# Reading an Antibody Interface on a Nucleoid-Associated Protein

The target is a nucleoid-associated protein from Planctomycetaceae, and the sequence shown may be one domain of it.

Target sequence: MFGQMAGLAANLWSMRSQMGEMAAKFQRLQTDLANLRFSATSGPVQVEVNGLLHMTNCEVQPGYREVDIARCTIEATNEAMKQAQAAAAKETQSALGDLSMLQGLLGGKLPSP

Starting antibody, heavy and light variable domains, each numbered sequentially from its first residue: VH: EVQLLESGPGLVKPSQTLSLTCTVSGGSVDDYRFRWSWIRQHPGKGLEWIGYISFSGITKYNPSLKSRVAMSVDTSKNQFSLTLSSVTAADTAVYYCARILQRIQGMDIWGQGTLVTVSS VL: DIQMTQSPSSLSASVGDRVTIACRASQSIYNSLNWYQQKPGKAPKLLIYAASKLHSGVPSRFSGSGSGTDFTLTISSVRPEDFATYFCQQSGGFTITFGQGTKVDIK

Structures and outcomes alike are computed, not measured: a model scores predicted interfaces, and the changes in binding are read from those scores.

## 1. Heavy-chain Arg33 and Arg103

Q: The reference, meaning the best design so far, is the starting antibody. Heavy-chain Arg33, in the first loop (CDR-H1), has no steady target contact. Arg103, in the third (CDR-H3), lies against target Asp32, and its backbone hydrogen-bonds to target Asn35. Does lysine in place of Arg33, together with serine in place of Arg103, bring about stronger predicted binding than that of the reference?

A: No, predicted binding weakens, and the reference stands. Neither new side chain settles into a position the model trusts. Serine is short and uncharged, so it probably makes a poorer neighbor for acidic Asp32, but the two swaps came together and their effects can't be separated.

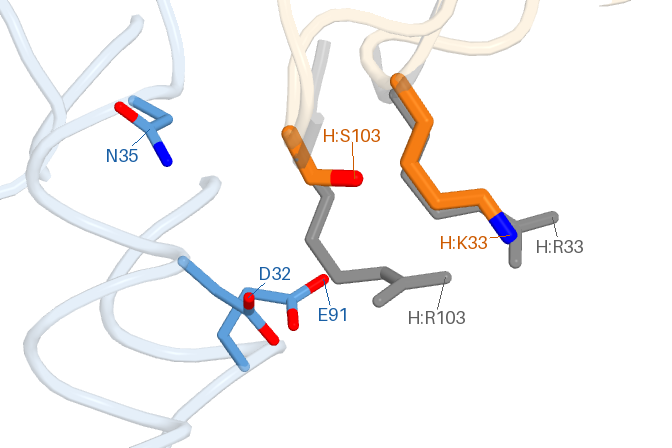
Lysine in place of heavy-chain Arg33 and serine in place of Arg103, near target Asp32, Asn35 and Glu91; old side chains are gray, new ones orange, target residues blue. Only one of the repeated predictions is pictured each time, with dashes for its possible hydrogen bonds; the text follows the consensus of the predictions, so the two can differ.

## 2. Heavy-chain Arg33

Q: Arg33 is still in the reference, without a steady partner on the target. I'd be much obliged if you could tell me whether leucine in place of Arg33 improves the predicted affinity of this binder for the target.

A: Yes, predicted affinity improves, and Leu33 joins the reference. The new side chain only grazes target Leu36 and Glu91. A nonpolar residue beside Leu36 plausibly suits the spot better than a charged one with no steady partner, though such light contact is thin evidence.

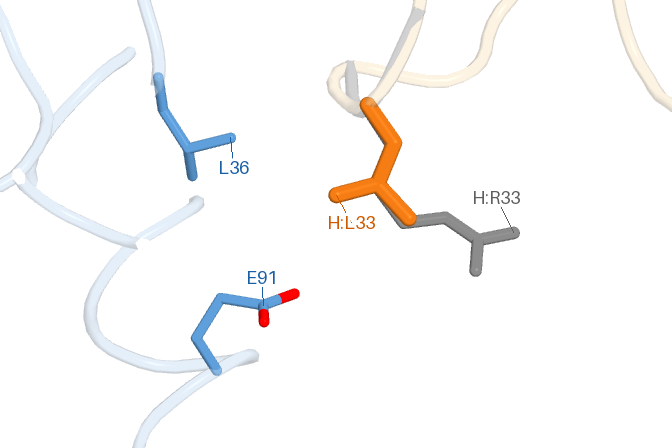
Leucine in place of heavy-chain Arg33, with target Leu36 and Glu91.

## 3. Heavy-chain Tyr32 and Tyr52

Q: Heavy-chain Tyr32, in CDR-H1, rests against target Leu36, Phe38, Ala87, Lys90 and Glu91, and hydrogen-bonds to Glu91. Tyr52, in the second loop (CDR-H2), just brushes target Glu48. Is predicted binding to the target worse or better with asparagine in place of Tyr32 and arginine in place of Tyr52?

A: Much worse, by the model's reckoning, so both tyrosines stay. Neither replacement has a position the model trusts. Asparagine lacks the aromatic ring that covers Phe38 and Ala87, which is a likely part of the trouble, but the pair doesn't show how much each swap contributes.

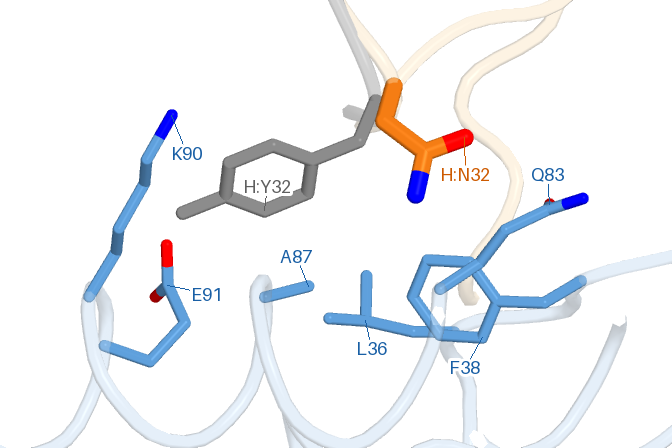
Asparagine in place of heavy-chain Tyr32, laid onto the earlier design's pose, with target Leu36, Phe38, Gln83, Ala87, Lys90 and Glu91.

## 4. Heavy-chain Ser54 and light-chain Phe94

Q: Heavy-chain Ser54, in CDR-H2, has no steady target contact. Light-chain Phe94, in the third light-chain loop (CDR-L3), sits against target Asn57 and Glu59. Does aspartate in place of Ser54, with glutamine in place of Phe94, bring about stronger binding than that of the reference, as predicted?

A: Yes, stronger binding is predicted, and both swaps enter the reference. Gln94 hydrogen-bonds to the backbone of target Thr56 and to Asn57, and still lies against Asn57. Asp54 merely grazes target Ser39, while heavy-chain Phe55 loses its firm hold on target Phe38. A polar side chain probably suits this polar edge better than phenylalanine, though Asp54 may share in the gain.

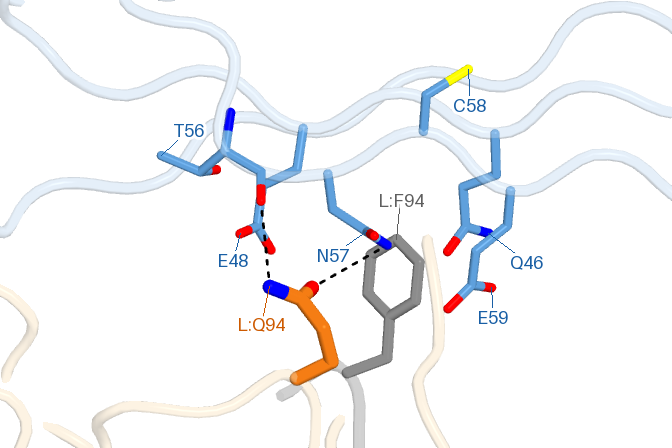
Glutamine in place of light-chain Phe94, with target Gln46, Glu48, Thr56, Asn57, Cys58 and Glu59.

## 5. Heavy-chain Phe55

Q: In the updated reference, heavy-chain Phe55, in CDR-H2, makes only slight contact with target Phe38 and Gln83. I'd be much obliged if you could tell me whether lysine in place of Phe55 improves the modelled affinity of this binder for the target.

A: Yes, modelled affinity improves, and Lys55 is carried forward. Yet the lysine has no steady target contact at all, so the contacts don't explain the gain. One possibility is that a largely unpaired aromatic ring was worth little here, and that a charged side chain is more at ease near water.

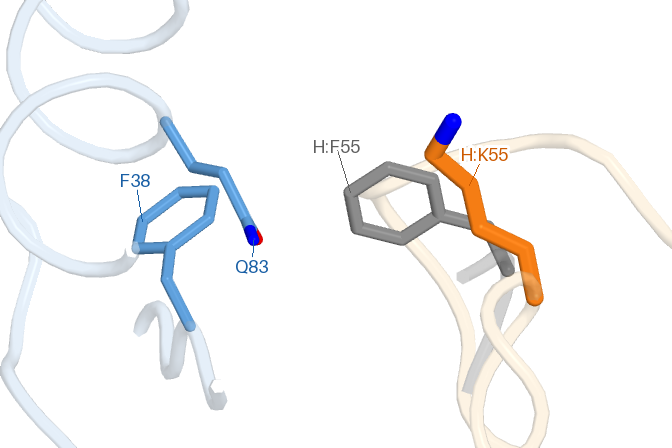
Lysine in place of heavy-chain Phe55, with target Phe38 and Gln83.

## 6. Heavy-chain Tyr52 and Ser56

Q: Both residues belong to CDR-H2. Tyr52 brushes target Glu48, and Ser56 has no steady contact. Is predicted binding to the target worse or better with leucine in place of Tyr52 and glycine in place of Ser56?

A: Better, on the model's account, and both swaps are kept. Neither Leu52 nor Gly56 gains a steady target contact. The change appears next door: heavy-chain Lys60 gives up its salt bridge with target Glu59 and forms one with Glu48. Perhaps the smaller side chains ease that exchange, but the variant doesn't say which swap matters.

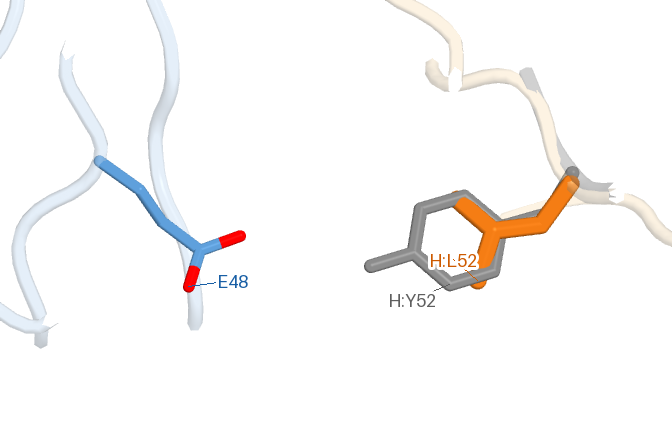
Leucine in place of heavy-chain Tyr52, with target Glu48.

## 7. Heavy-chain Ile58

Q: Heavy-chain Ile58, in CDR-H2, nestles against target Ser39, Thr41 and Gln46 on the strands. Does valine in place of Ile58 bring about stronger predicted binding than that of the reference?

A: No; predicted binding matches the reference, which stays as it is. Valine keeps Ser39 and Gln46 but loses Thr41, and the backbone hydrogen bond from neighboring heavy-chain Thr59 to Gln46 disappears. Both side chains are branched and nonpolar, which may be why the slightly smaller one is tolerated.

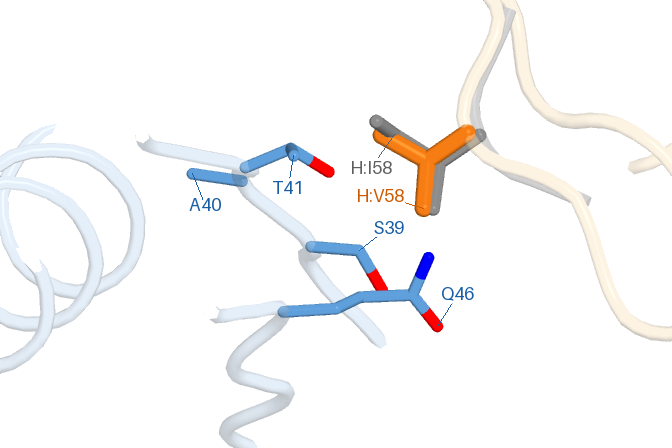
Valine in place of heavy-chain Ile58, with target Ser39, Ala40, Thr41 and Gln46.

## 8. Heavy-chain Thr59 and Gln105

Q: Thr59, in CDR-H2, offers its backbone to target Gln46 in a hydrogen bond. Gln105, in CDR-H3, lies against target Asn35, and its side chain hydrogen-bonds to that residue's backbone. I'd be much obliged if you could tell me whether phenylalanine in place of Thr59 and glutamate in place of Gln105 improve the expected affinity of this binder for the target.

A: No, expected affinity drops sharply, and the reference is unchanged. Phe59 only skims Gln46, and Glu105 touches Asn35 without the hydrogen bond. Heavy-chain Arg103 loses its salt bridges with target Asp32 and Glu91, and Ile58 loses Thr41. A new hydrogen bond from Asp54 to Ser39 doesn't make up for this. The negative charge of Glu105 may disturb nearby charge pairing, but the swaps can't be told apart.

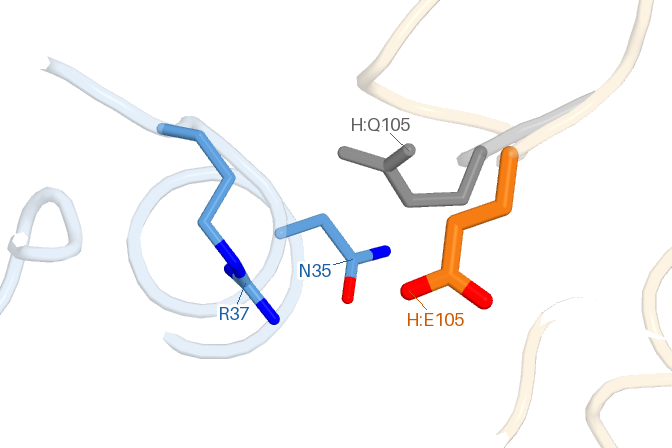
Glutamate in place of heavy-chain Gln105, with target Asn35 and Arg37.

## 9. Heavy-chain Tyr32 and Gln105

Q: Tyr32 still covers target Leu36, Phe38, Ala87, Lys90 and Glu91, with its hydrogen bond to Glu91. Gln105 still holds the backbone of Asn35. Is predicted binding to the target worse or better with phenylalanine in place of both?

A: Far worse in the model, so neither swap is kept. The model places neither phenylalanine reliably, leaving no new contacts to interpret. Both swaps remove a polar group that was hydrogen-bonding, a reasonable suspect, but the variant doesn't show which loss costs more.

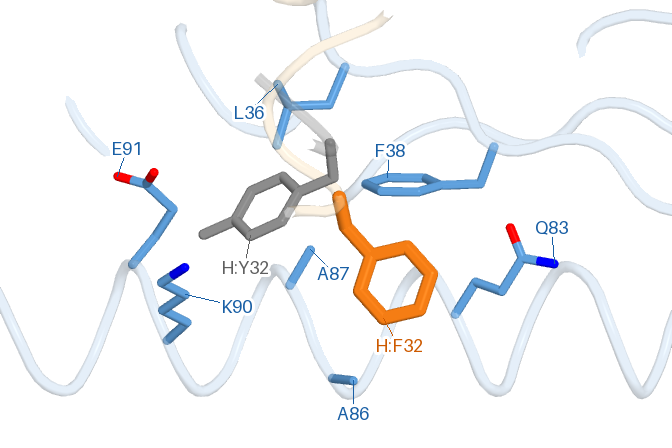
Phenylalanine in place of heavy-chain Tyr32, with target Leu36, Phe38, Gln83, Ala86, Ala87, Lys90 and Glu91.

## 10. Heavy-chain Arg103

Q: In the reference, Arg103 lies against target Asp32, forms salt bridges with Asp32 and Glu91, and hydrogen-bonds through its backbone to Asn35. Does lysine in place of Arg103 bring about stronger predicted binding than that of the reference?

A: No; the prediction is level with the reference, so Arg103 remains. Lysine reproduces all of those contacts. Its positive charge, shared with arginine, is the likely reason it serves equally well between two acidic residues.

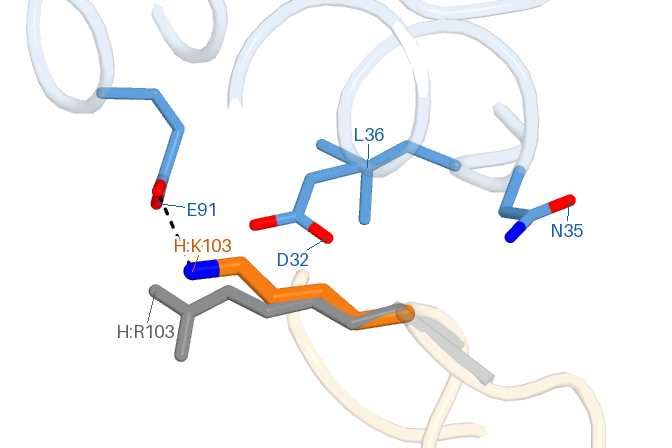
Lysine in place of heavy-chain Arg103, with target Asp32, Asn35, Leu36 and Glu91.

## 11. Heavy-chain Gln102 and Ile104

Q: Both residues sit in CDR-H3. Gln102 lies against target Leu36 and Arg37, and its side chain hydrogen-bonds to the backbone of Arg37. Ile104 lightly touches Asn35. I'd be much obliged if you could tell me whether tryptophan in place of Gln102 and tyrosine in place of Ile104 improve the predicted affinity of this binder for the target.

A: No, predicted affinity falls heavily, and the reference holds. Neither new ring has a dependable position. Two much bulkier side chains may not fit in this closely engaged loop, though the pair leaves open which is at fault.

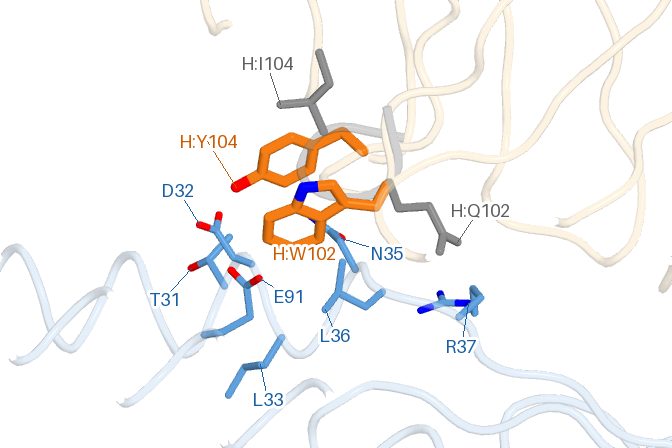
Tryptophan in place of heavy-chain Gln102 and tyrosine in place of Ile104, laid onto the earlier design's pose, with target Thr31, Asp32, Leu33, Asn35, Leu36, Arg37 and Glu91.

## 12. Heavy-chain Tyr32, alone

Q: Now Gln105 is left in place. Tyr32 has the same partners as before: Leu36, Phe38, Ala87, Lys90 and Glu91. Is modelled binding to the target worse or better with phenylalanine in place of Tyr32 as the only swap?

A: Worse in the model, and Tyr32 stays. Phe32 keeps Phe38, Ala87 and Lys90 but loses Leu36 and Glu91, including the hydrogen bond. Arg103 also loses its salt bridge with Asp32. Since phenylalanine is tyrosine without the hydroxyl, that polar group probably matters here.

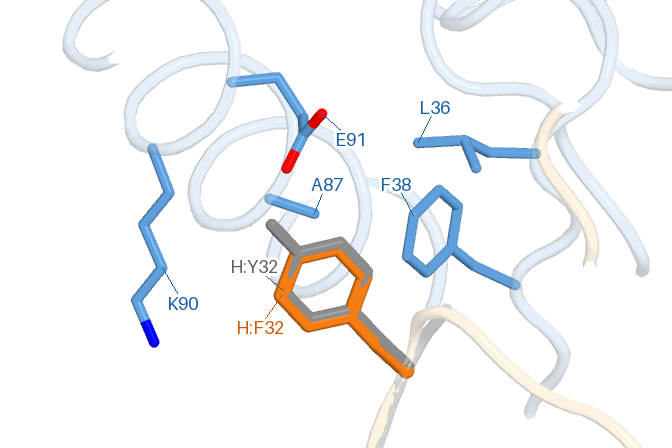
Phenylalanine in place of heavy-chain Tyr32, with target Leu36, Phe38, Ala87, Lys90 and Glu91.

## 13. Heavy-chain Asp54

Q: Asp54, in CDR-H2, only grazes target Ser39. Glutamate has the same charge and a slightly longer side chain. Does glutamate in place of Asp54 bring about stronger predicted binding than that of the reference?

A: No, predicted binding weakens greatly, and Asp54 is retained. Glu54 does gain a hydrogen bond to Ser39, but it also lies near target Glu48, a like charge. Heavy-chain Arg35 loses its salt bridge with Glu48 and its contact with Arg37, and Thr59 loses its backbone bond to Gln46. Repulsion between the two acids is a plausible cause.

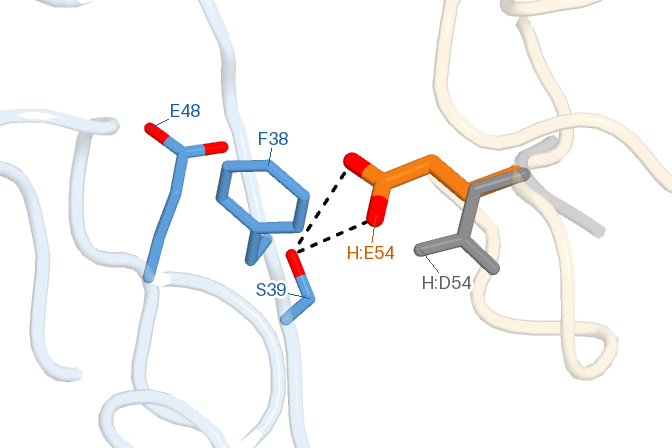
Glutamate in place of heavy-chain Asp54, with target Phe38, Ser39 and Glu48.

## 14. Heavy-chain Tyr32, a smaller side chain

Q: Tyr32 again, with its broad contact across Leu36, Phe38, Ala87, Lys90 and Glu91 and its hydrogen bond to Glu91. I'd be much obliged if you could tell me whether valine in place of Tyr32 improves the predicted affinity of this binder for the target.

A: No, predicted affinity drops, and the reference is untouched. Val32 reaches only Phe38. Heavy-chain Leu33 now settles against Leu36, but Gln105 loses its contact with Asn35. Valine is probably too small, and lacks the polar group, to replace tyrosine here.

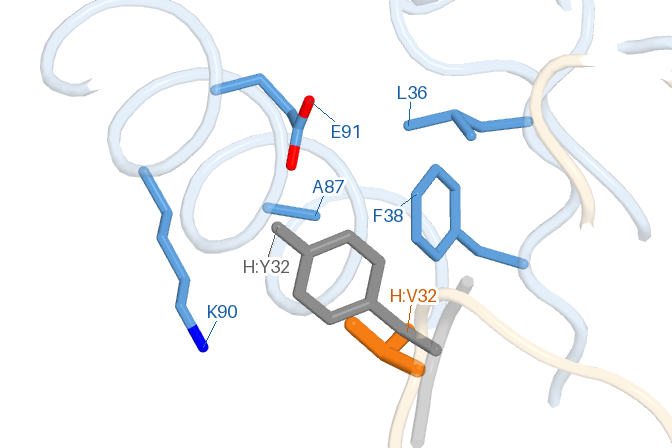
Valine in place of heavy-chain Tyr32, with target Leu36, Phe38, Ala87, Lys90 and Glu91.

## 15. Heavy-chain Arg103 and light-chain Gln94

Q: Arg103 pairs with acidic Asp32 and Glu91. Light-chain Gln94 hydrogen-bonds to the backbone of Thr56 and to Asn57, which it also lies against. Is predicted binding to the target worse or better with phenylalanine in place of Arg103 and leucine in place of Gln94?

A: Worse, according to the model, and both originals stay. Phe103 keeps Asp32 and the backbone bond to Asn35, and adds Leu36, but its salt bridges are gone. Leu94 keeps Asn57 without either hydrogen bond, and Gln105 no longer rests on Asn35. Nonpolar side chains can't replace those polar links, a likely reason, though the two losses are not separated.

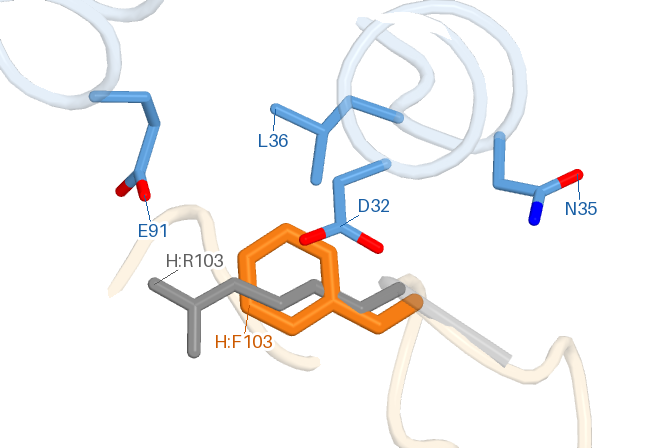
Phenylalanine in place of heavy-chain Arg103, with target Asp32, Asn35, Leu36 and Glu91.

## 16. Heavy-chain Tyr32, a charged side chain

Q: Tyr32 has both basic Lys90 and acidic Glu91 among its partners. Does arginine in place of Tyr32 bring about stronger predicted binding than that of the reference?

A: No, much weaker binding is predicted, and Tyr32 is kept. The arginine has no reliable position, so its contacts can't be read. It is long and polar but has no aromatic ring, and that missing ring is the likeliest explanation.

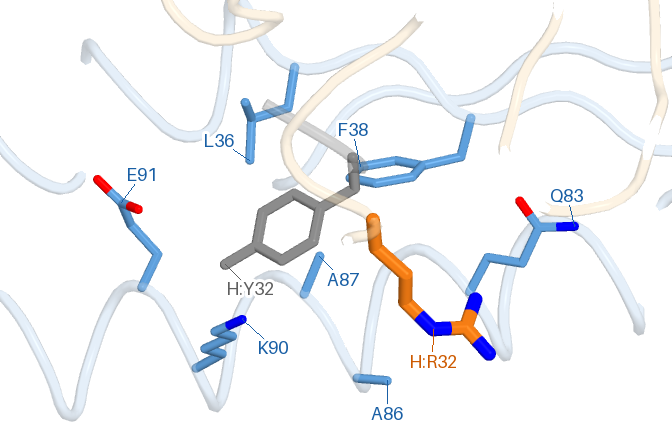
Arginine in place of heavy-chain Tyr32, with target Leu36, Phe38, Gln83, Ala86, Ala87, Lys90 and Glu91.

## 17. Heavy-chain Gln105, alone

Q: Gln105 lies against Asn35 and hydrogen-bonds through its side chain to that residue's backbone. I'd be much obliged if you could tell me whether leucine in place of Gln105 improves the predicted affinity of this binder for the target.

A: No, predicted affinity drops, and Gln105 stays. Leucine still lies against Asn35 but loses the hydrogen bond. With the size roughly kept and the polarity gone, the missing bond is the natural suspect.

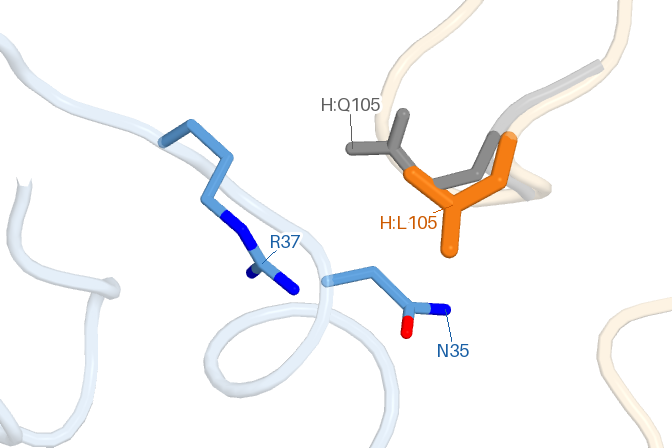
Leucine in place of heavy-chain Gln105, with target Asn35 and Arg37.

## The best design

The overall best is the reference as it stood after variant 6. It carries leucine at heavy-chain 33 and 52, aspartate at 54, lysine at 55 and glycine at 56, with glutamine at light-chain 94. Its predicted binding is far better than the starting antibody's.

Final design: VH: EVQLLESGPGLVKPSQTLSLTCTVSGGSVDDYLFRWSWIRQHPGKGLEWIGLIDKGGITKYNPSLKSRVAMSVDTSKNQFSLTLSSVTAADTAVYYCARILQRIQGMDIWGQGTLVTVSS VL: DIQMTQSPSSLSASVGDRVTIACRASQSIYNSLNWYQQKPGKAPKLLIYAASKLHSGVPSRFSGSGSGTDFTLTISSVRPEDFATYFCQQSGGQTITFGQGTKVDIK

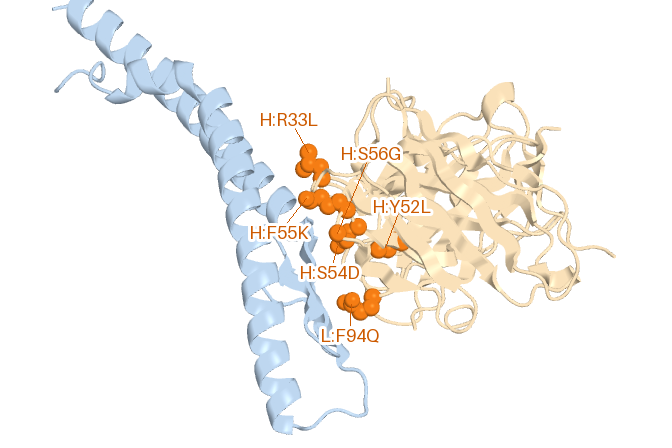
The whole final complex, with the target pale blue, the binder pale orange, and the side chains that differ from the start as orange spheres.

## What this target wants from a binder

The predictions favor a tyrosine at heavy-chain 32, where an aromatic ring covers target Phe38 and Ala87 and a polar group reaches Glu91. Phenylalanine, valine and arginine each do worse there alone, and asparagine does worse as part of a pair.

At heavy-chain 103 they favor a positive charge facing target Asp32 and Glu91. Arginine and lysine are predicted equal, while serine and phenylalanine appear only in weaker pairs. At 105 they favor glutamine, whose side chain holds the backbone of Asn35; leucine alone is worse. Gln102 does a similar job at Arg37, but was tested only alongside another swap.

Along the strands, a branched nonpolar residue suits heavy-chain 58, with isoleucine and valine level. Heavy-chain Arg35 and Lys60 both pair with target Glu48 in the final model, so extra negative charge nearby is best avoided, as glutamate at 54 suggests. Light-chain 94 seems to want a polar side chain for Thr56 and Asn57, though its swaps always came with others.

Contacts aren't the whole story. Replacing the weakly engaged Phe55 with lysine is predicted to help without any new steady contact, so a large aromatic that hardly meets the target is a fair candidate for change.